# A nanobody against a Tsi6 domain-containing protein

Target, a Tsi6 domain-containing protein from a Xanthomonadales bacterium: MCSWYIETRAEFFEVLDRAITQVQARCNAVPAQPMYRSILRQLQAMQAWTADGRTPLEAERDRIDIGLIAIREIDPQDDDDNADLHELLVQLGGYFEEWPDDETPIPEASETGSPGAD

Starting nanobody (VHH): QVQLVESGGGLVQAGGSLRLSCAASGRPDKILTTGWFRQAPGKERESVAAIITYDDRTHYADSVKGRFTISRDNSKNTVYLQMNSLKPEDTAVYYCAASFRPRGPSESYYKYWGQGTQVTVSS

Predicted complex (target, then binder):
């Protein structure tokens, strides 16, 4: 099966940031290719619609098809960079479509859990 | 919404073969993982096989490896389970299940389920 999955909300946002970085680089490298601009706009919309813990609306989730675009247009057998981007977009699209409950592990009930801050 | 309908179950003699089908409707293009599960009377439901429908990565339970094959036909929105060398221990209700996420074989990963189809293997 897949070698990795987005399991937690934090992982979703980490992968989203990575995907935005990679797609922005492709937009810069091939500015005539509208597909990358479309993917970038969708990724940025996902980021905006989930800001500050907001749950995206069903209508917003229906407007995102980056996973389907990746399946059709970004061949993972072309090279390793395509394989990475393909998987990022498919994982993001599926997670955003379902928007599951956050599965971040609950640490042991340590109220003395020292501030990991700093 | 997604609806899944299993078919192809029935009675077969040990050593025989059956091919199960899982036809998807509603939003079948959103399905990225399909799995087959089975439940024998009085037992917990268990994973049998799973497929990532866009690139054919698969998983099989140890008890069925080499005998069962999962495959897909995306033009028909259908996933198949070819079951060969059937044993009485394979007798169960077989369910297909689907997720919009690329997932592993664990039952908890699947949001959409079919009604099941009976497979009975006689000795």

The site combines the target's N-terminal loop, including M1, C2, Y5 and E7, with a helical surface where nonpolar I71 and V90 lie among acidic D62, E87, E97 and E98. The binder's CDR1 pairs with D62 and E97, its CDR2 covers M1, C2 and the I71 patch, and its CDR3 spans the two parts of the site.

All structures and binding effects here are computational predictions, with no experimental measurements behind them. Numbering is sequential along each chain and follows no antibody scheme. Each variant is made from the running best and compared with it.

## CDR2 and the helical patch

The first edit is Y to K at position 54, where the binder's ring lies against target I71, H86 and V90. It is computed to be strongly unfavorable, and no reliable bound arrangement emerges. Although the site is rich in acids, this patch is largely nonpolar, and a flexible, charged lysine is probably a poor substitute for a broad ring.

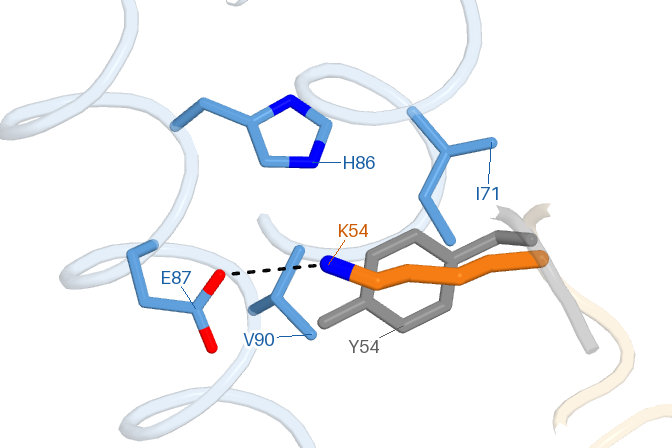
Y to K at position 54 beside target I71, H86, E87 and V90, with the old side chain gray, the new one orange and target residues blue. Here and below, any dashes link polar atoms that lie close in one sampled model; the text counts only contacts that most of the models share.

The next variant combines A to S at position 50, Y to R at position 54 and T to L at position 58. Binder A50 rests on target M1, T58 only grazes it, and Y54 covers the helical patch. The variant is expected to be a much weaker binder and has no dependable placement. Another positive charge at 54 is a plausible cause, though the three edits cannot be separated.

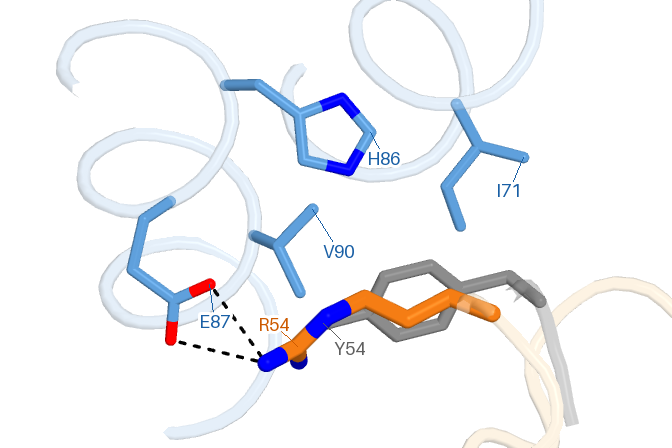
Y to R at position 54, with target I71, H86, E87 and V90.

Y to K at position 54 now comes with A to V at position 50 and I to L at position 51. Binder Y54 and A50 have the contacts just described, while I51 has no consistent contact with the target. The combination is computed to be highly unfavorable, again without a trustworthy complex. The lysine alone could account for this, so little is learned about its companions, and the starting design remains the running best.

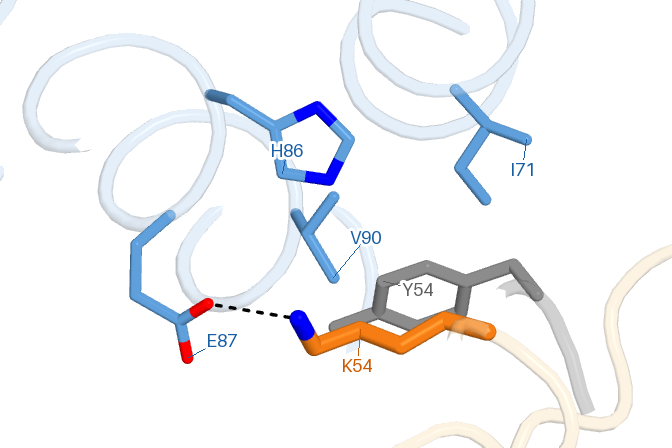
Y to K at position 54, near target I71, H86, E87 and V90.

## CDR3 between the N-terminal loop and the helices

R to V at position 103 removes a salt bridge between the binder and target E7. The edit is computed to be favorable, and the variant becomes the running best. V103 settles against target Y5, binder Y109 gains contact with Y5 and E7, and the backbone of binder P102 hydrogen-bonds to target Q91. An exposed salt bridge often contributes little, and a compact nonpolar group may let the loop sit closer.

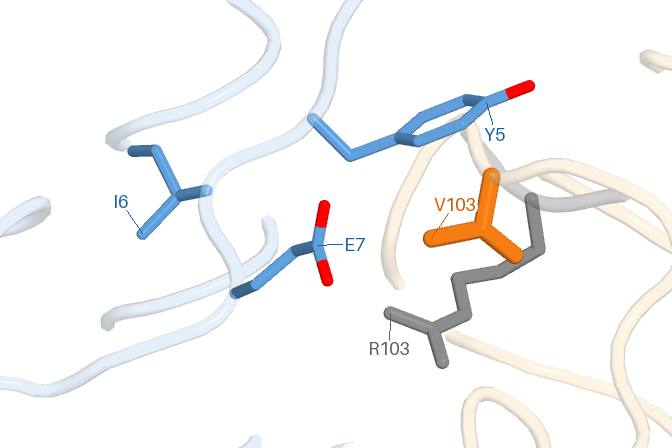
R to V at position 103, with target Y5, I6 and E7.

Next door, P to Y at position 102 replaces a proline that touches target V90 and Q91 and makes that backbone bond. This variant is expected to be a weaker binder. The tyrosine reaches target C2, E87 and Q91, but the V90 contact and the bond to Q91 disappear, as does a backbone bond from binder G104 to target Y5. The large ring probably displaces the loop.

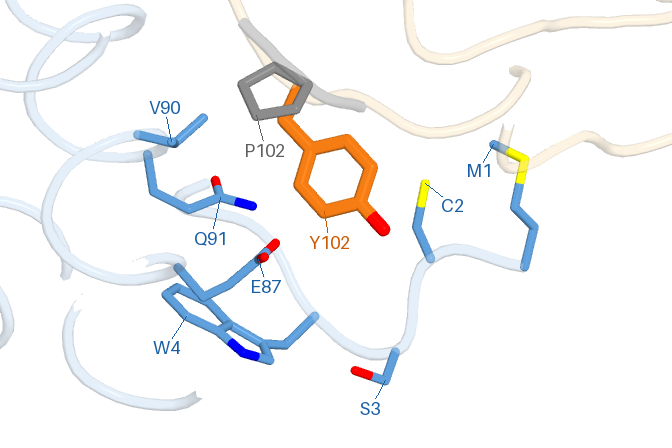
P to Y at position 102, among target C2, W4, E87, V90 and Q91.

Three edits follow together: T to V at position 58, F to H at position 100 and R to Y at position 101. Binder T58 brushes target M1, while F100 lies on E97 and E98 with a backbone bond to the latter. Binder R101 contacts target G94 and Y95, forms a salt bridge with E98 and hydrogen-bonds to the I6 backbone. The set is computed to be strongly unfavorable, and no convincing complex forms. Disturbing two well-connected neighbors is a likely cause, but no single edit can be blamed.

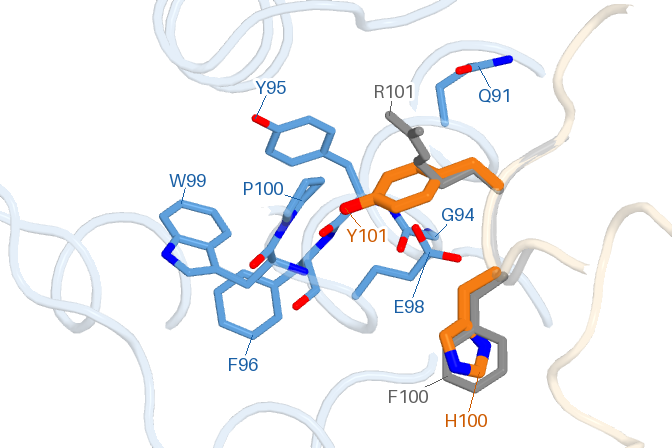
R to Y at position 101 and F to H at position 100, laid onto the earlier pose near target G94, Y95 and E98.

Another variant joins Y to F at position 54, R to Y at position 101 and V to E at position 103. Binder Y54 here touches target I71 and V90, R101 links I6 to the helical surface, and V103 rests on Y5. A much weaker binder is expected, with no reliable placement. Trading a positive charge away and adding a negative one probably suits this acidic site poorly. The conservative phenylalanine cannot be judged in such company.

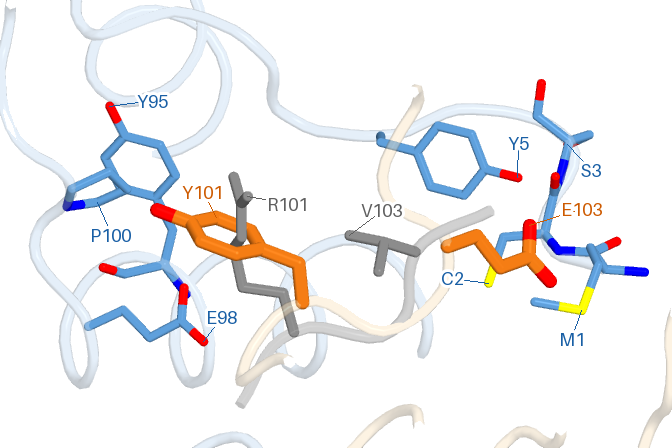
R to Y at position 101 and V to E at position 103, laid onto the earlier pose near target Y5, Y95 and E98.

## Along CDR3, from Y5 to E98

Y to N at position 109 shrinks a binder side chain that touches target Y5 and E7 and hydrogen-bonds to E7. The edit is computed to be about neutral and is not kept. N109 contacts and hydrogen-bonds to Y5, and binder I52 gains target C2, while binder G104 loses its bond to Y5. These exchanges seem to balance.

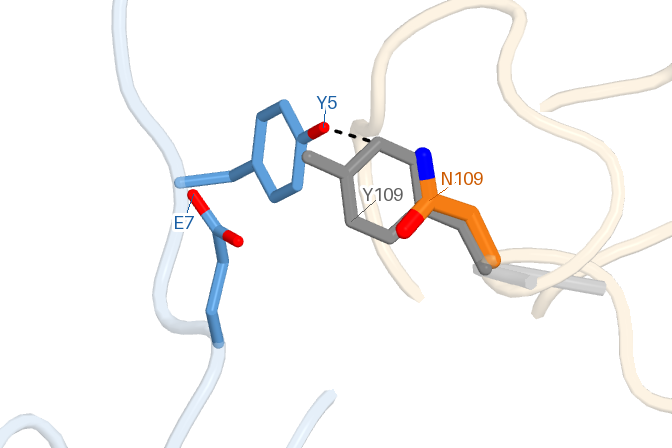
Y to N at position 109, with target Y5 and E7.

Binder K111 lies against target E98 and hydrogen-bonds to its backbone. The edit K to L at position 111 is computed to be unfavorable. Leucine still touches E98 but cannot donate that bond, and it probably also gives up a useful positive charge beside the acid.

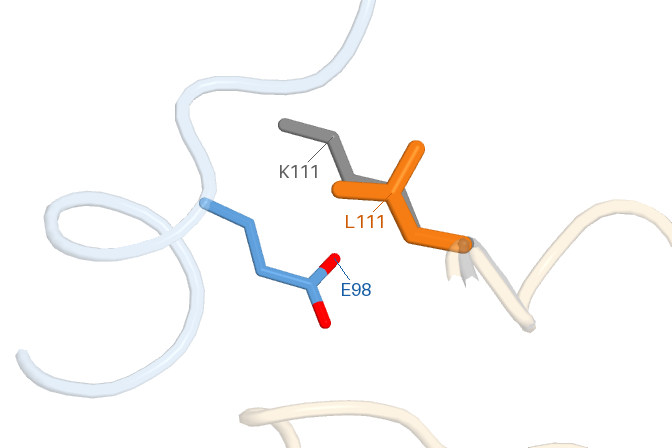
K to L at position 111, beside target E98.

P to A at position 102 trims the binder residue that meets target V90 and Q91. This variant is expected to be a stronger binder and takes over as the running best. A102 keeps the backbone bond to Q91 and touches target W4. Binder I52 and R57 also gain W4, while A50, I52 and H59 lose target M1. Given the tyrosine result, a small side chain seems to help here, perhaps by leaving the target's N-terminus room to rearrange.

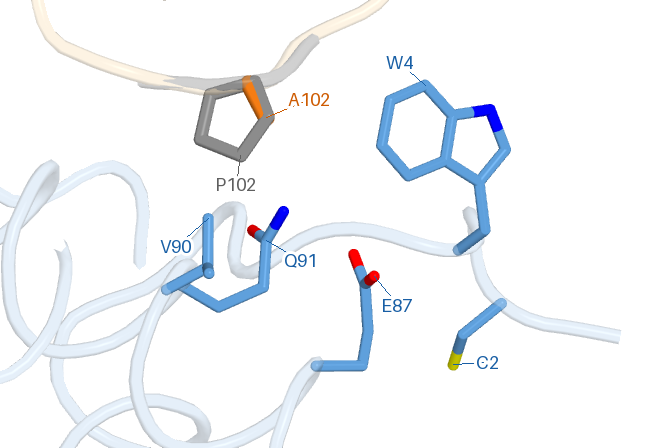
P to A at position 102, among target C2, W4, E87, V90 and Q91.

G to M at position 104 adds a side chain where the binder only skims target W4 and Y5. The result is expected to be a weaker binder. M104 makes a backbone bond to Y5, and binder K30 and Y109 gain target D62 and E7, respectively. However, binder I52 and R57 lose W4, and R57 loses its salt bridge to target E87. The added bulk, or the loss of glycine's flexibility, may shift the fit at CDR2's expense.

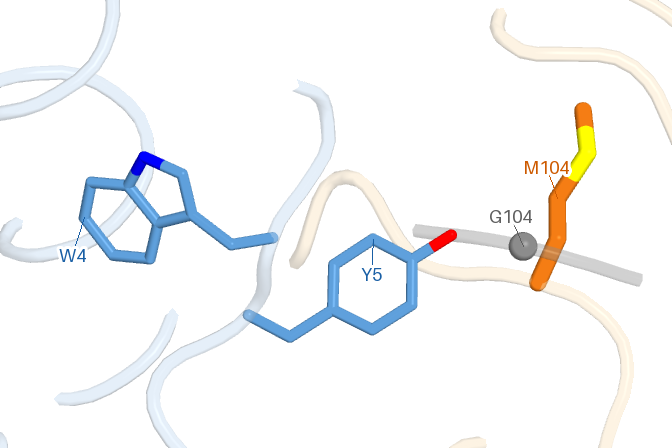
G to M at position 104, with target W4 and Y5.

The next variant carries Y to F at position 54, R to L at position 101 and K to R at position 111. Binder Y54 touches target I71 and V90, R101 engages I6, G94, Y95 and E98, and K111 leans on E98. Together the edits are computed to be very unfavorable, leaving no credible bound structure. Leucine at 101 is the most drastic chemical change and the natural suspect, though it is not tested alone.

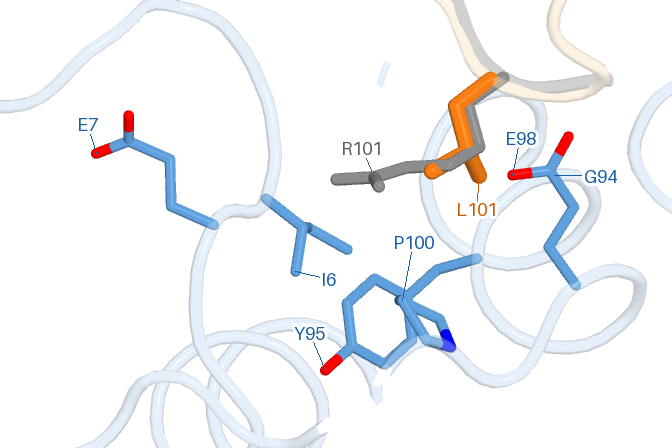
R to L at position 101, laid onto the earlier pose near target I6, G94, Y95 and E98.

S to T at position 99 adds a methyl group to a binder residue that hydrogen-bonds to target E98. Binding is expected to be essentially unchanged, and the running best stays. T99 keeps the bond, although binder R27 loses its salt bridge to target D62. Either hydroxyl side chain appears adequate.

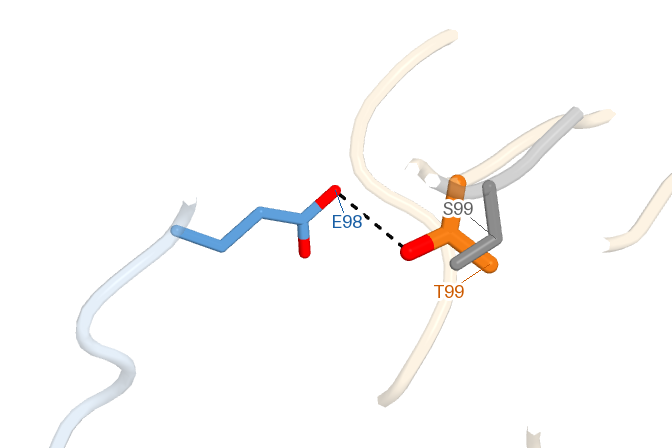
S to T at position 99, beside target E98.

## CDR2 across I71, M1 and C2

Y to Q at position 54 puts a neutral amide in place of the binder's ring on target I71 and V90. The edit is computed to be strongly unfavorable. Q54 still touches both and adds hydrogen bonds to target H86 and E87. Binder R57 gains C2 and H59 gains M1, while I52 and R57 lose W4. Since glutamine, like lysine, fares badly, the ring's nonpolar surface probably matters more than added polar bonds.

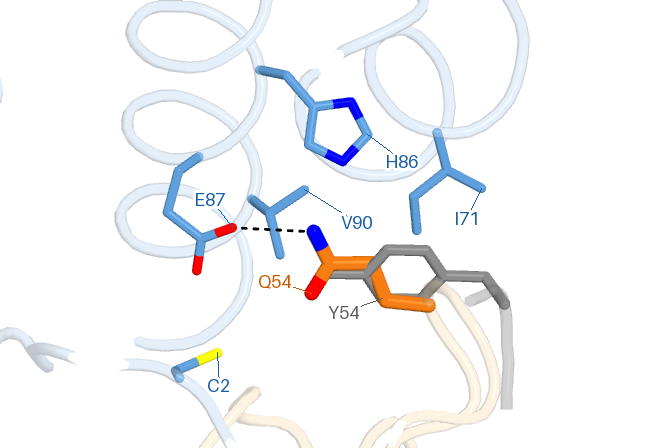
Y to Q at position 54, with target I71, H86, E87 and V90.

A further variant combines D to Y at position 29, I to L at position 52 and S to T at position 99. Binder D29 scarcely reaches target L68, I52 sits on W4, and S99 bonds to E98. It is expected to be a stronger binder, and all three edits enter the running best.

Y29 remains marginal to L68, T99 keeps its bond, and L52 lies on target M1 and C2. Binder A50 and R57 regain M1, R57 leaves W4, and K30 pairs with target D62. Threonine alone was neutral, so the gain may come from better packing at 52 or from removing a negative charge at 29, but neither is isolated.

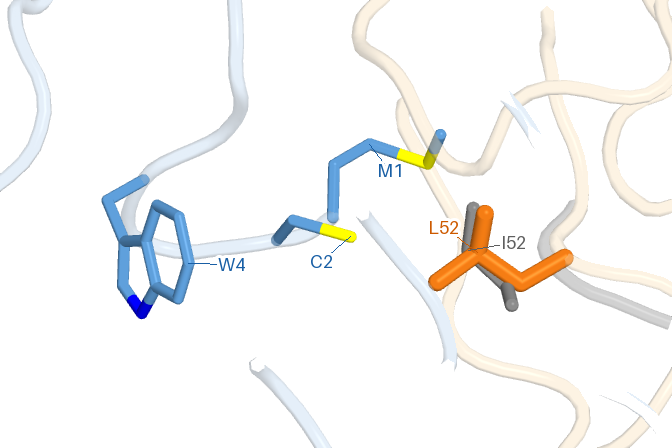
I to L at position 52, with target M1, C2 and W4.

Binder R57 covers target M1 and C2 and forms a salt bridge with E87. R to S at position 57 is computed to be unfavorable. Serine hydrogen-bonds to the M1 backbone and binder Y54 gains target H86, but the salt bridge goes, A50 loses M1 and L52 loses C2. Arginine likely supplies both a charge partner and a long surface that steadies the N-terminus.

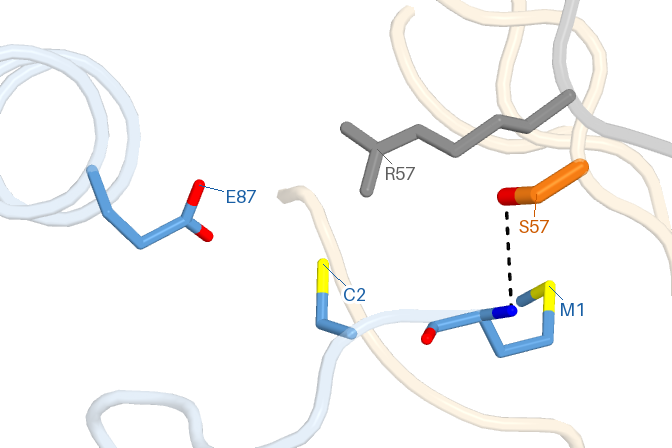
R to S at position 57, with target M1, C2 and E87.

## CDR3 beside E7 and Y95

Y to F at position 109 removes the hydroxyl from a binder residue that touches target Y5 and hydrogen-bonds to E7. The variant is expected to bind about equally well and is not carried forward. F109 keeps the Y5 contact. As with asparagine, the bond to E7 appears dispensable.

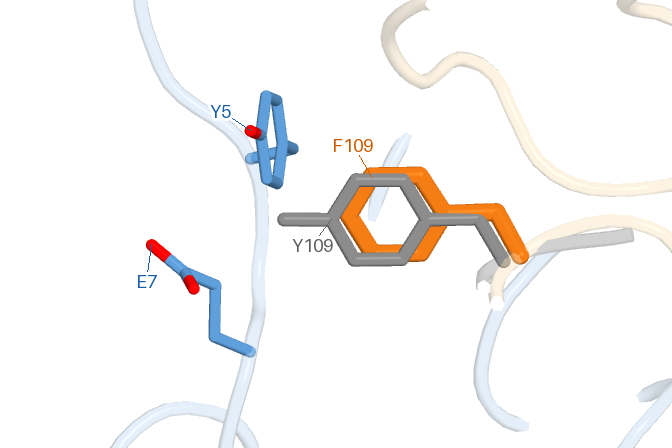
Y to F at position 109, with target Y5 and E7.

R to Y at position 101, this time alone, replaces the binder side chain that bonds to the target's I6 backbone and lies along G94, Y95 and E98. A far weaker binder is expected, and no reliable complex is found. Tyrosine, like leucine, lacks arginine's reach, charge and multiple hydrogen-bond donors. This edit may therefore be enough to explain both earlier combinations containing it.

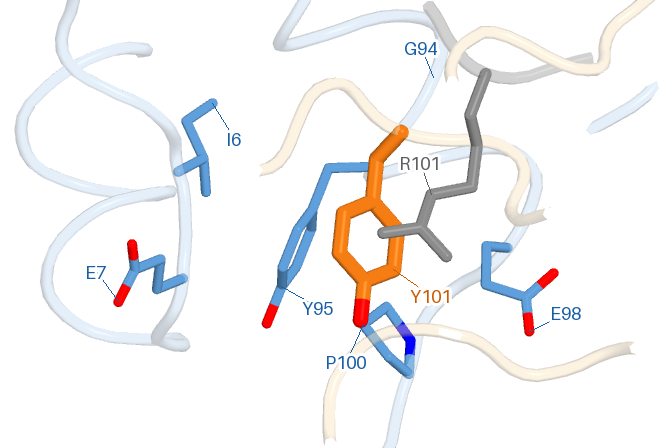
R to Y at position 101, among target I6, G94, Y95 and E98.

## The assembled interface

The best design overall is: QVQLVESGGGLVQAGGSLRLSCAASGRPYKILTTGWFRQAPGKERESVAAILTYDDRTHYADSVKGRFTISRDNSKNTVYLQMNSLKPEDTAVYYCAATFRAVGPSESYYKYWGQGTQVTVSS

It carries D to Y at position 29, I to L at position 52, S to T at position 99, P to A at position 102 and R to V at position 103. It is expected to be a much stronger binder than the start, and its interface is predicted with confidence.

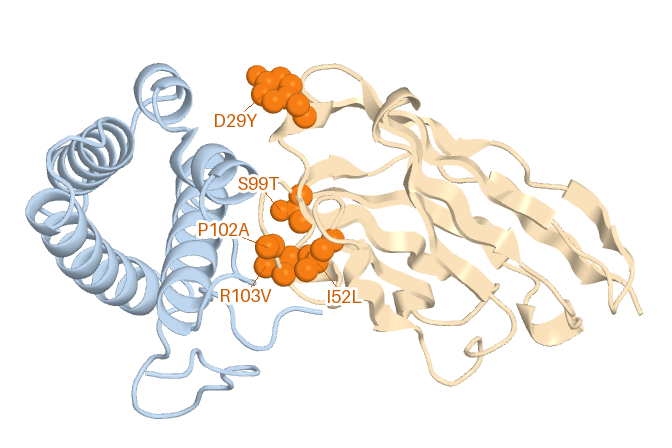
The whole final complex, with the target pale blue, the binder pale orange and the side chains that differ from the start as orange spheres.

## What the target wants

The predictions favor two binder anchors: Y54, an aromatic ring against target I71, and R101, linking the target's I6 backbone to G94, Y95 and E98. They also favor R57 near target E87 and K111 near E98. The best design keeps R27 and K30 against target D62 and E97, and F100 on E97 and E98, though none is tested alone.

In the CDR3 loop, the predictions prefer small residues: alanine at 102, valine at 103 against target Y5, and glycine at 104. Leucine at 52 suits target M1 and C2, with its own contribution unresolved. Position 99 accepts either serine or threonine, and 109 accepts tyrosine, phenylalanine or asparagine.

The changes to avoid, by these predictions, are charged or amide side chains at 54, bulk at 102 or 104, and loss of the basic residues at 57, 101 and 111. On this acidic target, positive charge appears useful at particular positions, while the nonpolar patches are better served by close packing.